Mutating a nanobody against a tetratricopeptide repeat protein

Our target is a tetratricopeptide repeat protein from Actinomycetes, with this sequence: MLLWPIRWRTPRAAIDLGDRLSSRGDLDGALRAFQRAMDSNDYHCRPGGAWWMANLLKRQGDRDAAQACYQRAIDSRHEAWAPRAATDLADMLIEQGHTAMACSYYQLAITYGDPANPDSIWARRAQERLDALLARPDD

Our starting binder is a nanobody, numbered sequentially along its chain: EVQLVESGGGLVQTGDSLRLSCAASGSISSFDLTAWFRQAPGKQRELVARVDMLGRTDYADFAKVRFTISRDTAKQTVYLQMSSLRPEDTAVYYCAVLYDFNLYWGQGTQVTVSS

Backbone model:
């Protein structure tokens, strides 16, 4: 029996597996795969796994669990995943009518990202959405 | 809870300068965002300038050259320095703060720029 390359068992492979299982409707398998990435020591895949799990939970309608997973990605302060997760959580909060809380998460995306950096598309998107919300006369 | 009191508005002539103040009841360095908005009669409220908790500033295009937002942490006050004022700058100017998952607004201060 041959040893496979470490990439077959990597946290990235767990995310890829979770995405495939989700597409086939094996939601329990997808959740376990994303959890494996979240439990890893990988700087990128830990918050990435949290974001993938949050999206799956949101599609299942479990918004409380989705928010908890987005928060884990946000708390990582990862330069890409934290702004992305904060923006997605804010969008979800807007759908629920929680406008002030959404504004705070958009501002977190801006703070943890750098909107002047062209690669920080989520921070820039969060800034655009926050500006639009604060311009509305919803008081 | 945060209380915000704007001041410094008034009637000025085209070309004049004016400094608006927003005095806060809390530590302005802990605010996630402090911003100035304005609303002219019959128009939607629009962003003028913002500063985040890291001190980074951003401006609307119309304000980028003529207006400056700044903070004085000793006085817990945020300023909007406006120069080269024009009649289209006539509006009620509002201070807004995001803090602890809440959005706070001041009562506004009127700026009127005559021809």
């Amino acid at each position: 029996m041959l040893l496979w390359p470490i990439r077959w068992r990597t946290p990235r492979a767990a995310i890829d597996l979770g995405d495939r299982l989700s597409s086939r409707g094996d939601l329990d398998g997808a959740l376990r795969a994303f959890q494996r990435a979240m439990d890893s020591n990988d700087y990128h895949c830990r918050p990435g796994g949290a974001w993938w799990m949050a999206n799956l939970l949101k599609r299942q309608g479990d918004r409380d669990a989705a928010q908890a997973c987005y928060q884990r990605a946000i708390d990582s302060r990862h330069e890409a995943w934290a702004p992305r997760a904060a923006t997605d959580l804010a969008d979800m909060l807007i759908e629920q009518g929680h406008t002030a809380m959404a504004c705070s998460y958009y501002q977190l995306a801006i703070t943890y990202g750098d909107p002047a950096n062209p690669d920080s598309i989520w921070a820039r998107r969060a800034q655009e959405r926050l500006d639009a919300l604060l311009a509305r006369p919803d008081d | 809870e945060v209380q915000l009191v704007e001041s410094g508005g008034g009637l000025v002539q085209t070309g004049d300068s004016l400094r608006l103040s927003c005095a806060a009841s809390g530590s302005i360095s802990s605010f996630d965002l402090t911003a100035w908005f304005r609303q002219a009669p019959g128009k939607q409220r629009e962003l003028v300038a913002r500063v985040d908790m890291l001190g980074r500033t951003d401006y609307a295009d119309f304000a980028k050259v003529r207006f400056t937002i700044s903070r004085d942490t000793a006085k817990q006050t945020v300023y909007l320095q406006m120069s080269s004022l024009r009649p289209e700058d006539t509006a009620v100017y509002y201070c807004a703060v995001l803090y602890d998952f809440n959005l706070y607004w001041g009562q506004g201060t009127q700026v009127t720029v005559s021809s």

A prediction model supplies every structure and the effect of every mutation, so nothing here is measured.

We begin with two mutations in the binder, Leu33 to Ile in CDR1 and Arg50 to Tyr in CDR2. Leu33 rests against the target's Gln107, while Arg50 lies against its Gln127 and forms a salt bridge with its Asp131. The pair yields a binder predicted to grip the target less firmly, so the starting design remains our parent sequence, the one we build on. The model cannot place this mutant reliably. Losing the charge pair is a plausible cause, but either mutation could be responsible.

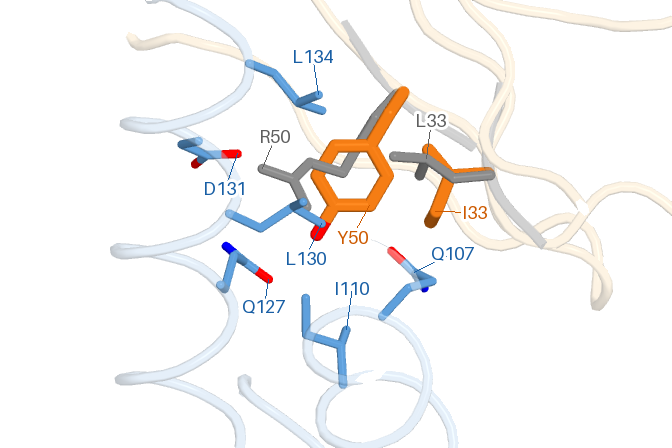
Leu33 to Ile and Arg50 to Tyr are overlaid on the parent pose, old side chains gray and new ones orange, with target residues including Gln107, Gln127 and Asp131 in blue. Each close-up shows one of several predicted models, with close polar atoms joined by dashes; the description keeps to bonds found in a majority of the models.

Now take Leu33 to Phe alone, again replacing the leucine that meets the target's Gln107. The predicted outcome for engagement of the target is a loss, and we keep the leucine. No dependable pose emerges, so we can only suspect that a rigid ring fits poorly here.

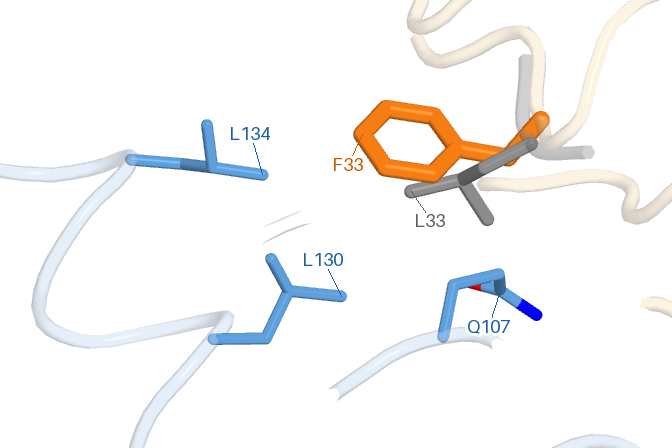
Leu33 to Phe is shown beside target residues Gln107, Leu130 and Leu134.

Arg50 to Ser changes only the residue that reaches the target's Gln127 and Asp131. Note that predicted binding goes down, so the arginine stays. The mutant's placement is uncertain, but a short, neutral serine cannot make a salt bridge, which suggests that this interaction matters.

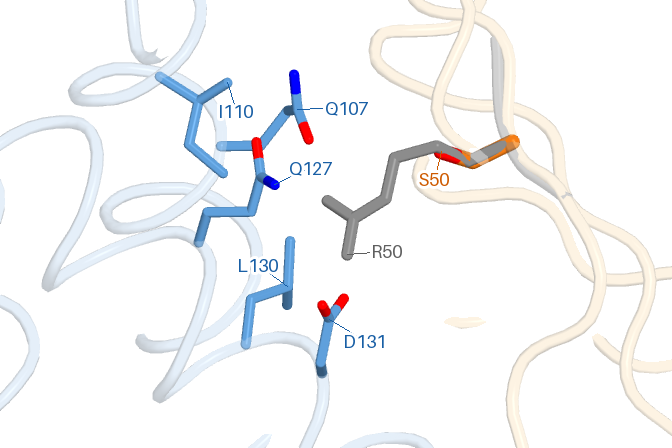
Arg50 to Ser is overlaid on the parent pose near target residues Gln127 and Asp131.

In CDR3 we have Leu98 to Ile, where the leucine sits against the target's Cys103 and Leu130. Put simply, the mutation is expected to make this binder stick more tightly, and it enters the parent sequence. Isoleucine keeps both contacts and adds the target's Ser104, while the binder's Arg50 gains a hydrogen bond to target Gln127. Branching closer to the backbone may fit this helical surface better while keeping the contact nonpolar.

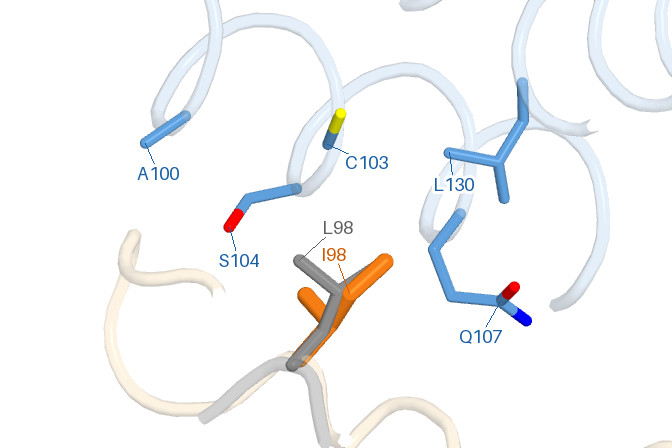
Leu98 to Ile is shown with target residues Cys103, Ser104 and Leu130.

The next mutant combines Asp58 to Asn in CDR2 with Leu103 to Val in CDR3. In the parent sequence, Asp58 only grazes the target's Gln127, and Leu103 leans on its Leu134. The prediction is that this is probably a better binder, and both mutations carry forward. Asn58 hydrogen bonds to Gln127, Val103 contacts the target's Cys103 as well as Leu134, and the binder's Met53 settles against target Thr111. Either the polar contact or the added packing could explain the gain.

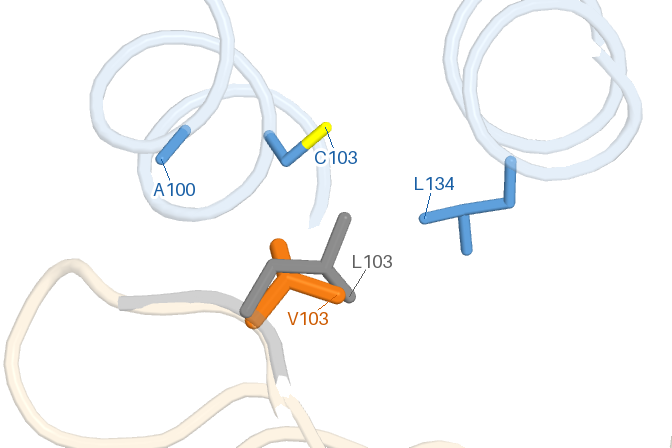
Leu103 to Val is shown with target residues Ala100, Cys103 and Leu134.

Now consider Met53 to Ile with Phe101 to Leu. Met53, in CDR2, touches the target's Thr111. Phe101, in CDR3, covers its Ser104 and Tyr105 and makes a backbone hydrogen bond to that serine. Together the mutations yield a binder modelled to grip more firmly, which becomes the parent sequence. Yet Ile53 hardly reaches Thr111, and Leu101 trades the old contacts for the target's Met101. These contacts do not explain the improvement.

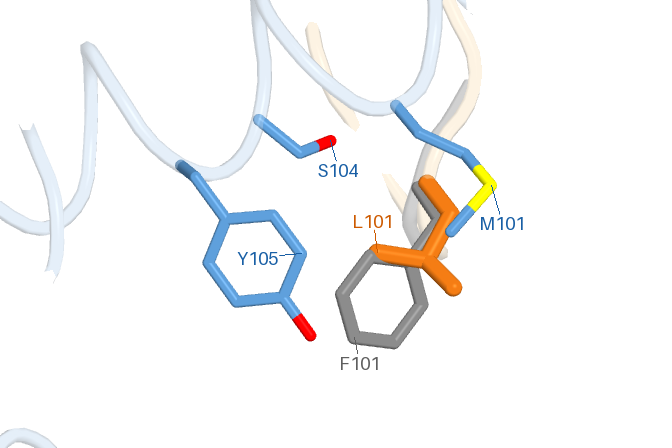
Phe101 to Leu is shown with target residues Met101, Ser104 and Tyr105.

Next, Leu33 to Phe comes paired with Asn102 to Phe in CDR3. Leu33 still lies against the target's Gln107, and Asn102 just brushes its Ala100. The computed outcome for engagement is a large loss, and neither mutation is kept. Phe33 reaches the target's Gln107, Leu130 and Leu134, Phe102 skims its Ala100 and Ser104, and the binder's Arg50 gains a hydrogen bond to target Gln127. So added contacts need not help. A poorly tolerated ring at 33 would fit both mutants carrying it, though Phe102 may share the blame.

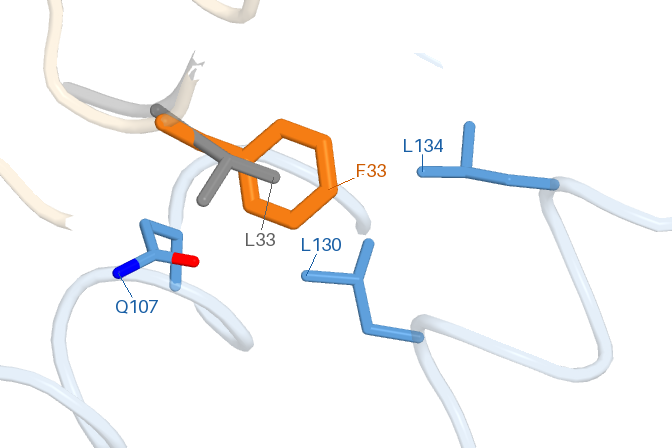
Leu33 to Phe appears among target residues Gln107, Leu130 and Leu134.

Val103 to Ala alters a binder side chain that now touches the target's Ala100, Cys103 and Leu134. Here we note that predicted binding goes down sharply, and valine stays. The model finds no convincing arrangement for the complex. Alanine's lone methyl group is probably too small to cover this nonpolar patch.

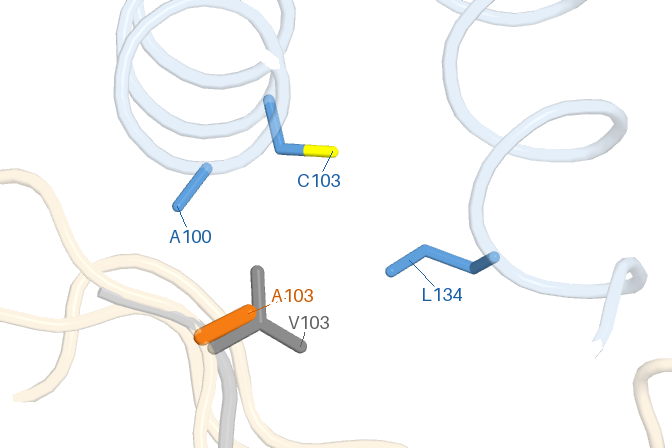
Val103 to Ala is shown facing target residues Ala100, Cys103 and Leu134.

Back in CDR2, we have Asp52 to Gly with Asn58 to Asp. Asp52 lightly touches the target's Gln107 and Thr111, and Asn58 hydrogen bonds to its Gln127. In plain terms, the pair is predicted to make the binder stick less tightly, so the parent sequence stands. Gly52 retains only a faint contact with Gln107, while Asp58 keeps the hydrogen bond. Glycine may loosen the loop, or position 58 may prefer a neutral amide; we cannot separate the two.

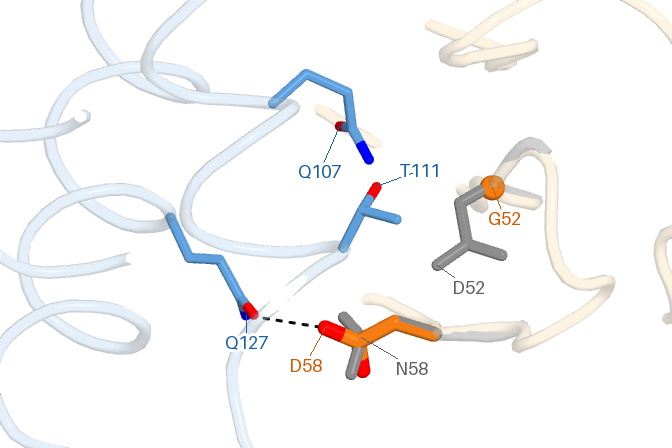
Asp52 to Gly and Asn58 to Asp are shown with target residues Gln107, Thr111 and Gln127.

Another mutant brings together Asp52 to Ser, Leu54 to Asn and Leu101 to Phe. Beforehand, Asp52 grazes the target's Gln107 and Thr111, Leu54 rests on that threonine, and Leu101 meets the target's Met101. The model marks this as probably a better binder, and all three carry forward. Ser52 hydrogen bonds to Gln107, Asn54 hydrogen bonds to the backbone of Thr111, and the restored Phe101 spans the target's Met101, Ser104 and Tyr105. Small polar groups in CDR2 and a broad ring in CDR3 may each contribute, but none is tested alone.

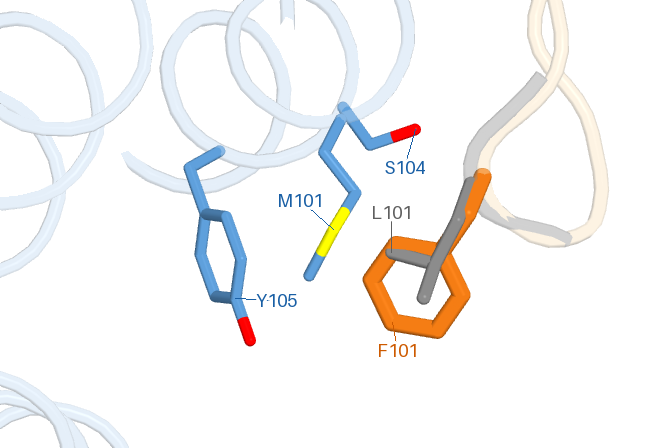
Leu101 to Phe is shown against target residues Met101, Ser104 and Tyr105.

With Leu33 to Met, we return to the leucine beside the target's Gln107. This yields a binder expected to grip more firmly than the parent sequence, which it replaces. Methionine touches the same glutamine. Elsewhere, the binder's Arg50 gains contact with target Ile110, and its Asp32 loses a backbone hydrogen bond to target Gln107. The contacts give no clear explanation, though a flexible, unbranched chain may settle here more easily than a branched or aromatic one.

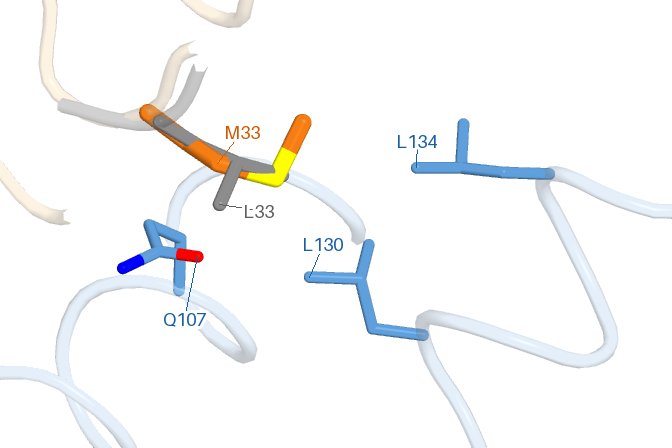
Leu33 to Met is shown with target residues Gln107, Leu130 and Leu134.

Val103 to Phe replaces the valine lying against the target's Cys103 and Leu134. For engagement of the target, the predicted result is a loss, so we retain valine. The ring keeps both contacts and adds the target's Ala100, and the binder's Asp32 regains its backbone hydrogen bond. Those gains do not account for the result; perhaps the ring is too bulky to sit comfortably.

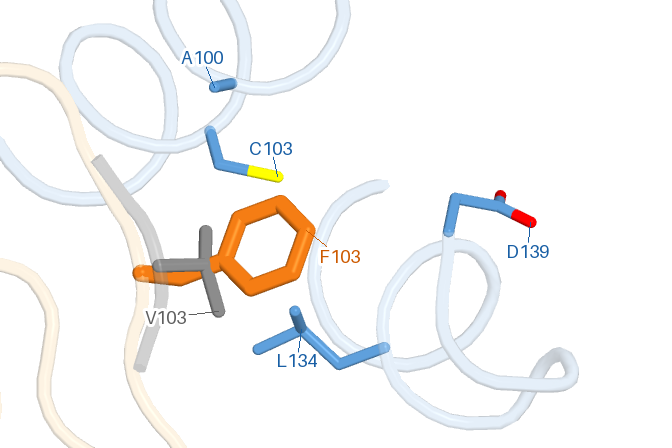
Val103 to Phe is shown beside target residues Ala100, Cys103, Leu134 and Asp139.

Now we take Arg56 to Tyr with Asn58 to Thr, both in CDR2. Arg56 hydrogen bonds to the backbone of the target's Thr111 and lies against its Asp114, while Asn58 now only skims its Ile110, Pro115 and Gln127. Notice that computed binding goes down, and both mutations are dropped. Tyr56 rests on Pro115 and Thr58 on Gln127. Losing arginine's hydrogen bond and its positive charge near an aspartate may be the cost, although the threonine could also matter.

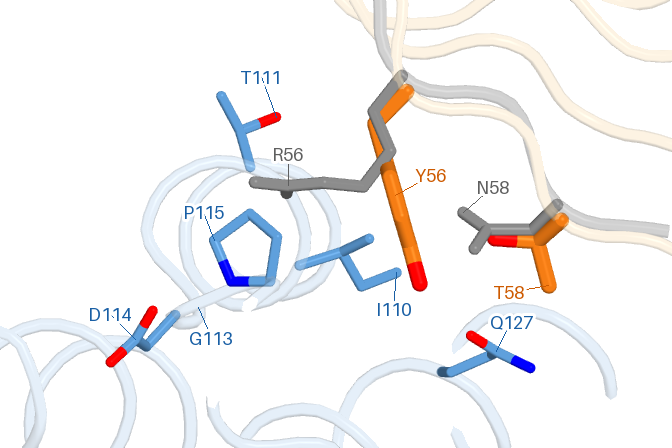
Arg56 to Tyr and Asn58 to Thr are shown with target residues Thr111, Asp114, Pro115 and Gln127.

Arg50 to Phe exchanges the residue that contacts the target's Ile110 and pairs with its Asp131. Simply put, the binder is predicted to stick far less tightly, and the parent sequence is unchanged. There is no trustworthy pose to inspect. Tyrosine, serine and phenylalanine differ in size and polarity, yet all lack the positive charge, so the missing salt bridge is the likeliest common cause.

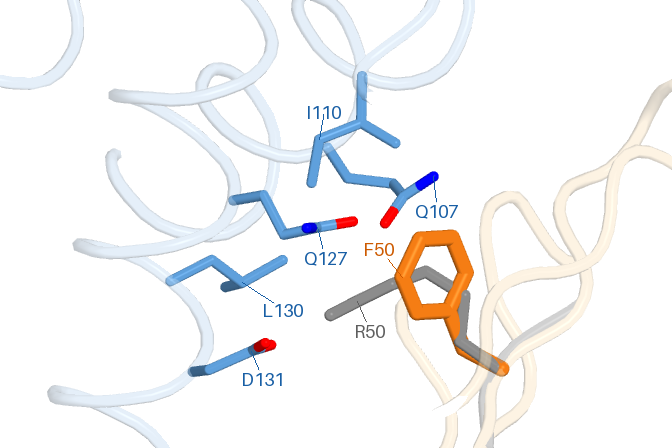
Arg50 to Phe is overlaid on the parent pose near target residues Ile110, Gln127 and Asp131.

Val103 to Ile adds a carbon to the side chain facing the target's Cys103 and Leu134. By the prediction, this is probably a neutral change, and valine stays. Isoleucine holds those contacts and reaches the target's Ala100, and the binder's Asp32 recovers its backbone hydrogen bond. The patch seems to accept either of these similarly branched residues.

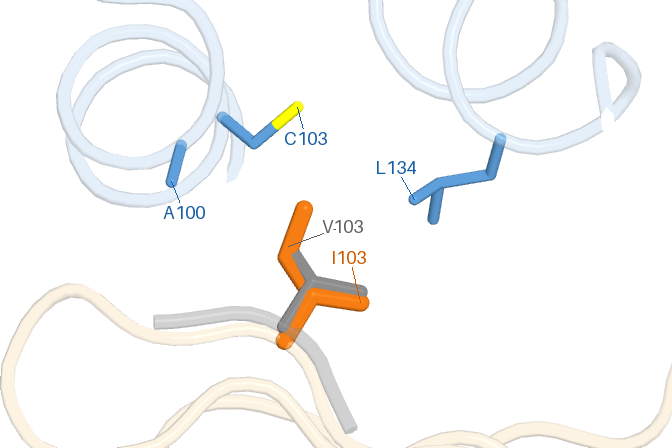
Val103 to Ile is shown with target residues Ala100, Cys103 and Leu134.

The best design overall, predicted to bind far better than the start, carries the new residues Met33, Ser52, Ile53, Asn54, Asn58, Ile98 and Val103. Here is its sequence: EVQLVESGGGLVQTGDSLRLSCAASGSISSFDMTAWFRQAPGKQRELVARVSINGRTNYADFAKVRFTISRDTAKQTVYLQMSSLRPEDTAVYYCAVIYDFNVYWGQGTQVTVSS

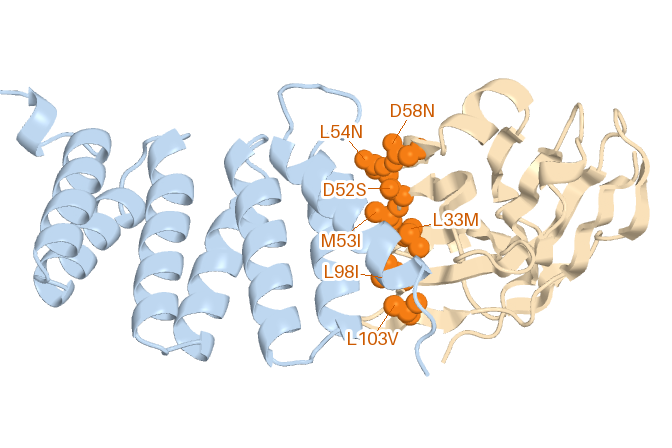
The whole final complex has the target in pale blue and the binder in pale orange, with side chains that differ from the start as orange spheres.

So what does this target want? The predictions, which end in a confidently modelled interface, favor nonpolar side chains against its helices. The binder's Ile98 and Val103 cover the patch formed by target Cys103, Leu130 and Leu134, with framework residues Phe37 and Trp105 also meeting that last leucine. The binder's Phe101 covers target Met101, Ser104 and Tyr105, although leucine also appears workable there.

Around this core, the predictions favor polar partners: the binder's Arg50 for target Asp131, Ser52 for target Gln107, Asn54 and Arg56 for the backbone of target Thr111, and framework Arg45 for the backbone of target Leu134 and Arg136. Of these, only Arg50 is tested alone.

They also favor methionine at binder position 33 and valine or isoleucine at 103. They argue against removing the charge at 50, placing phenylalanine at 33 or 103, and shrinking 103 to alanine.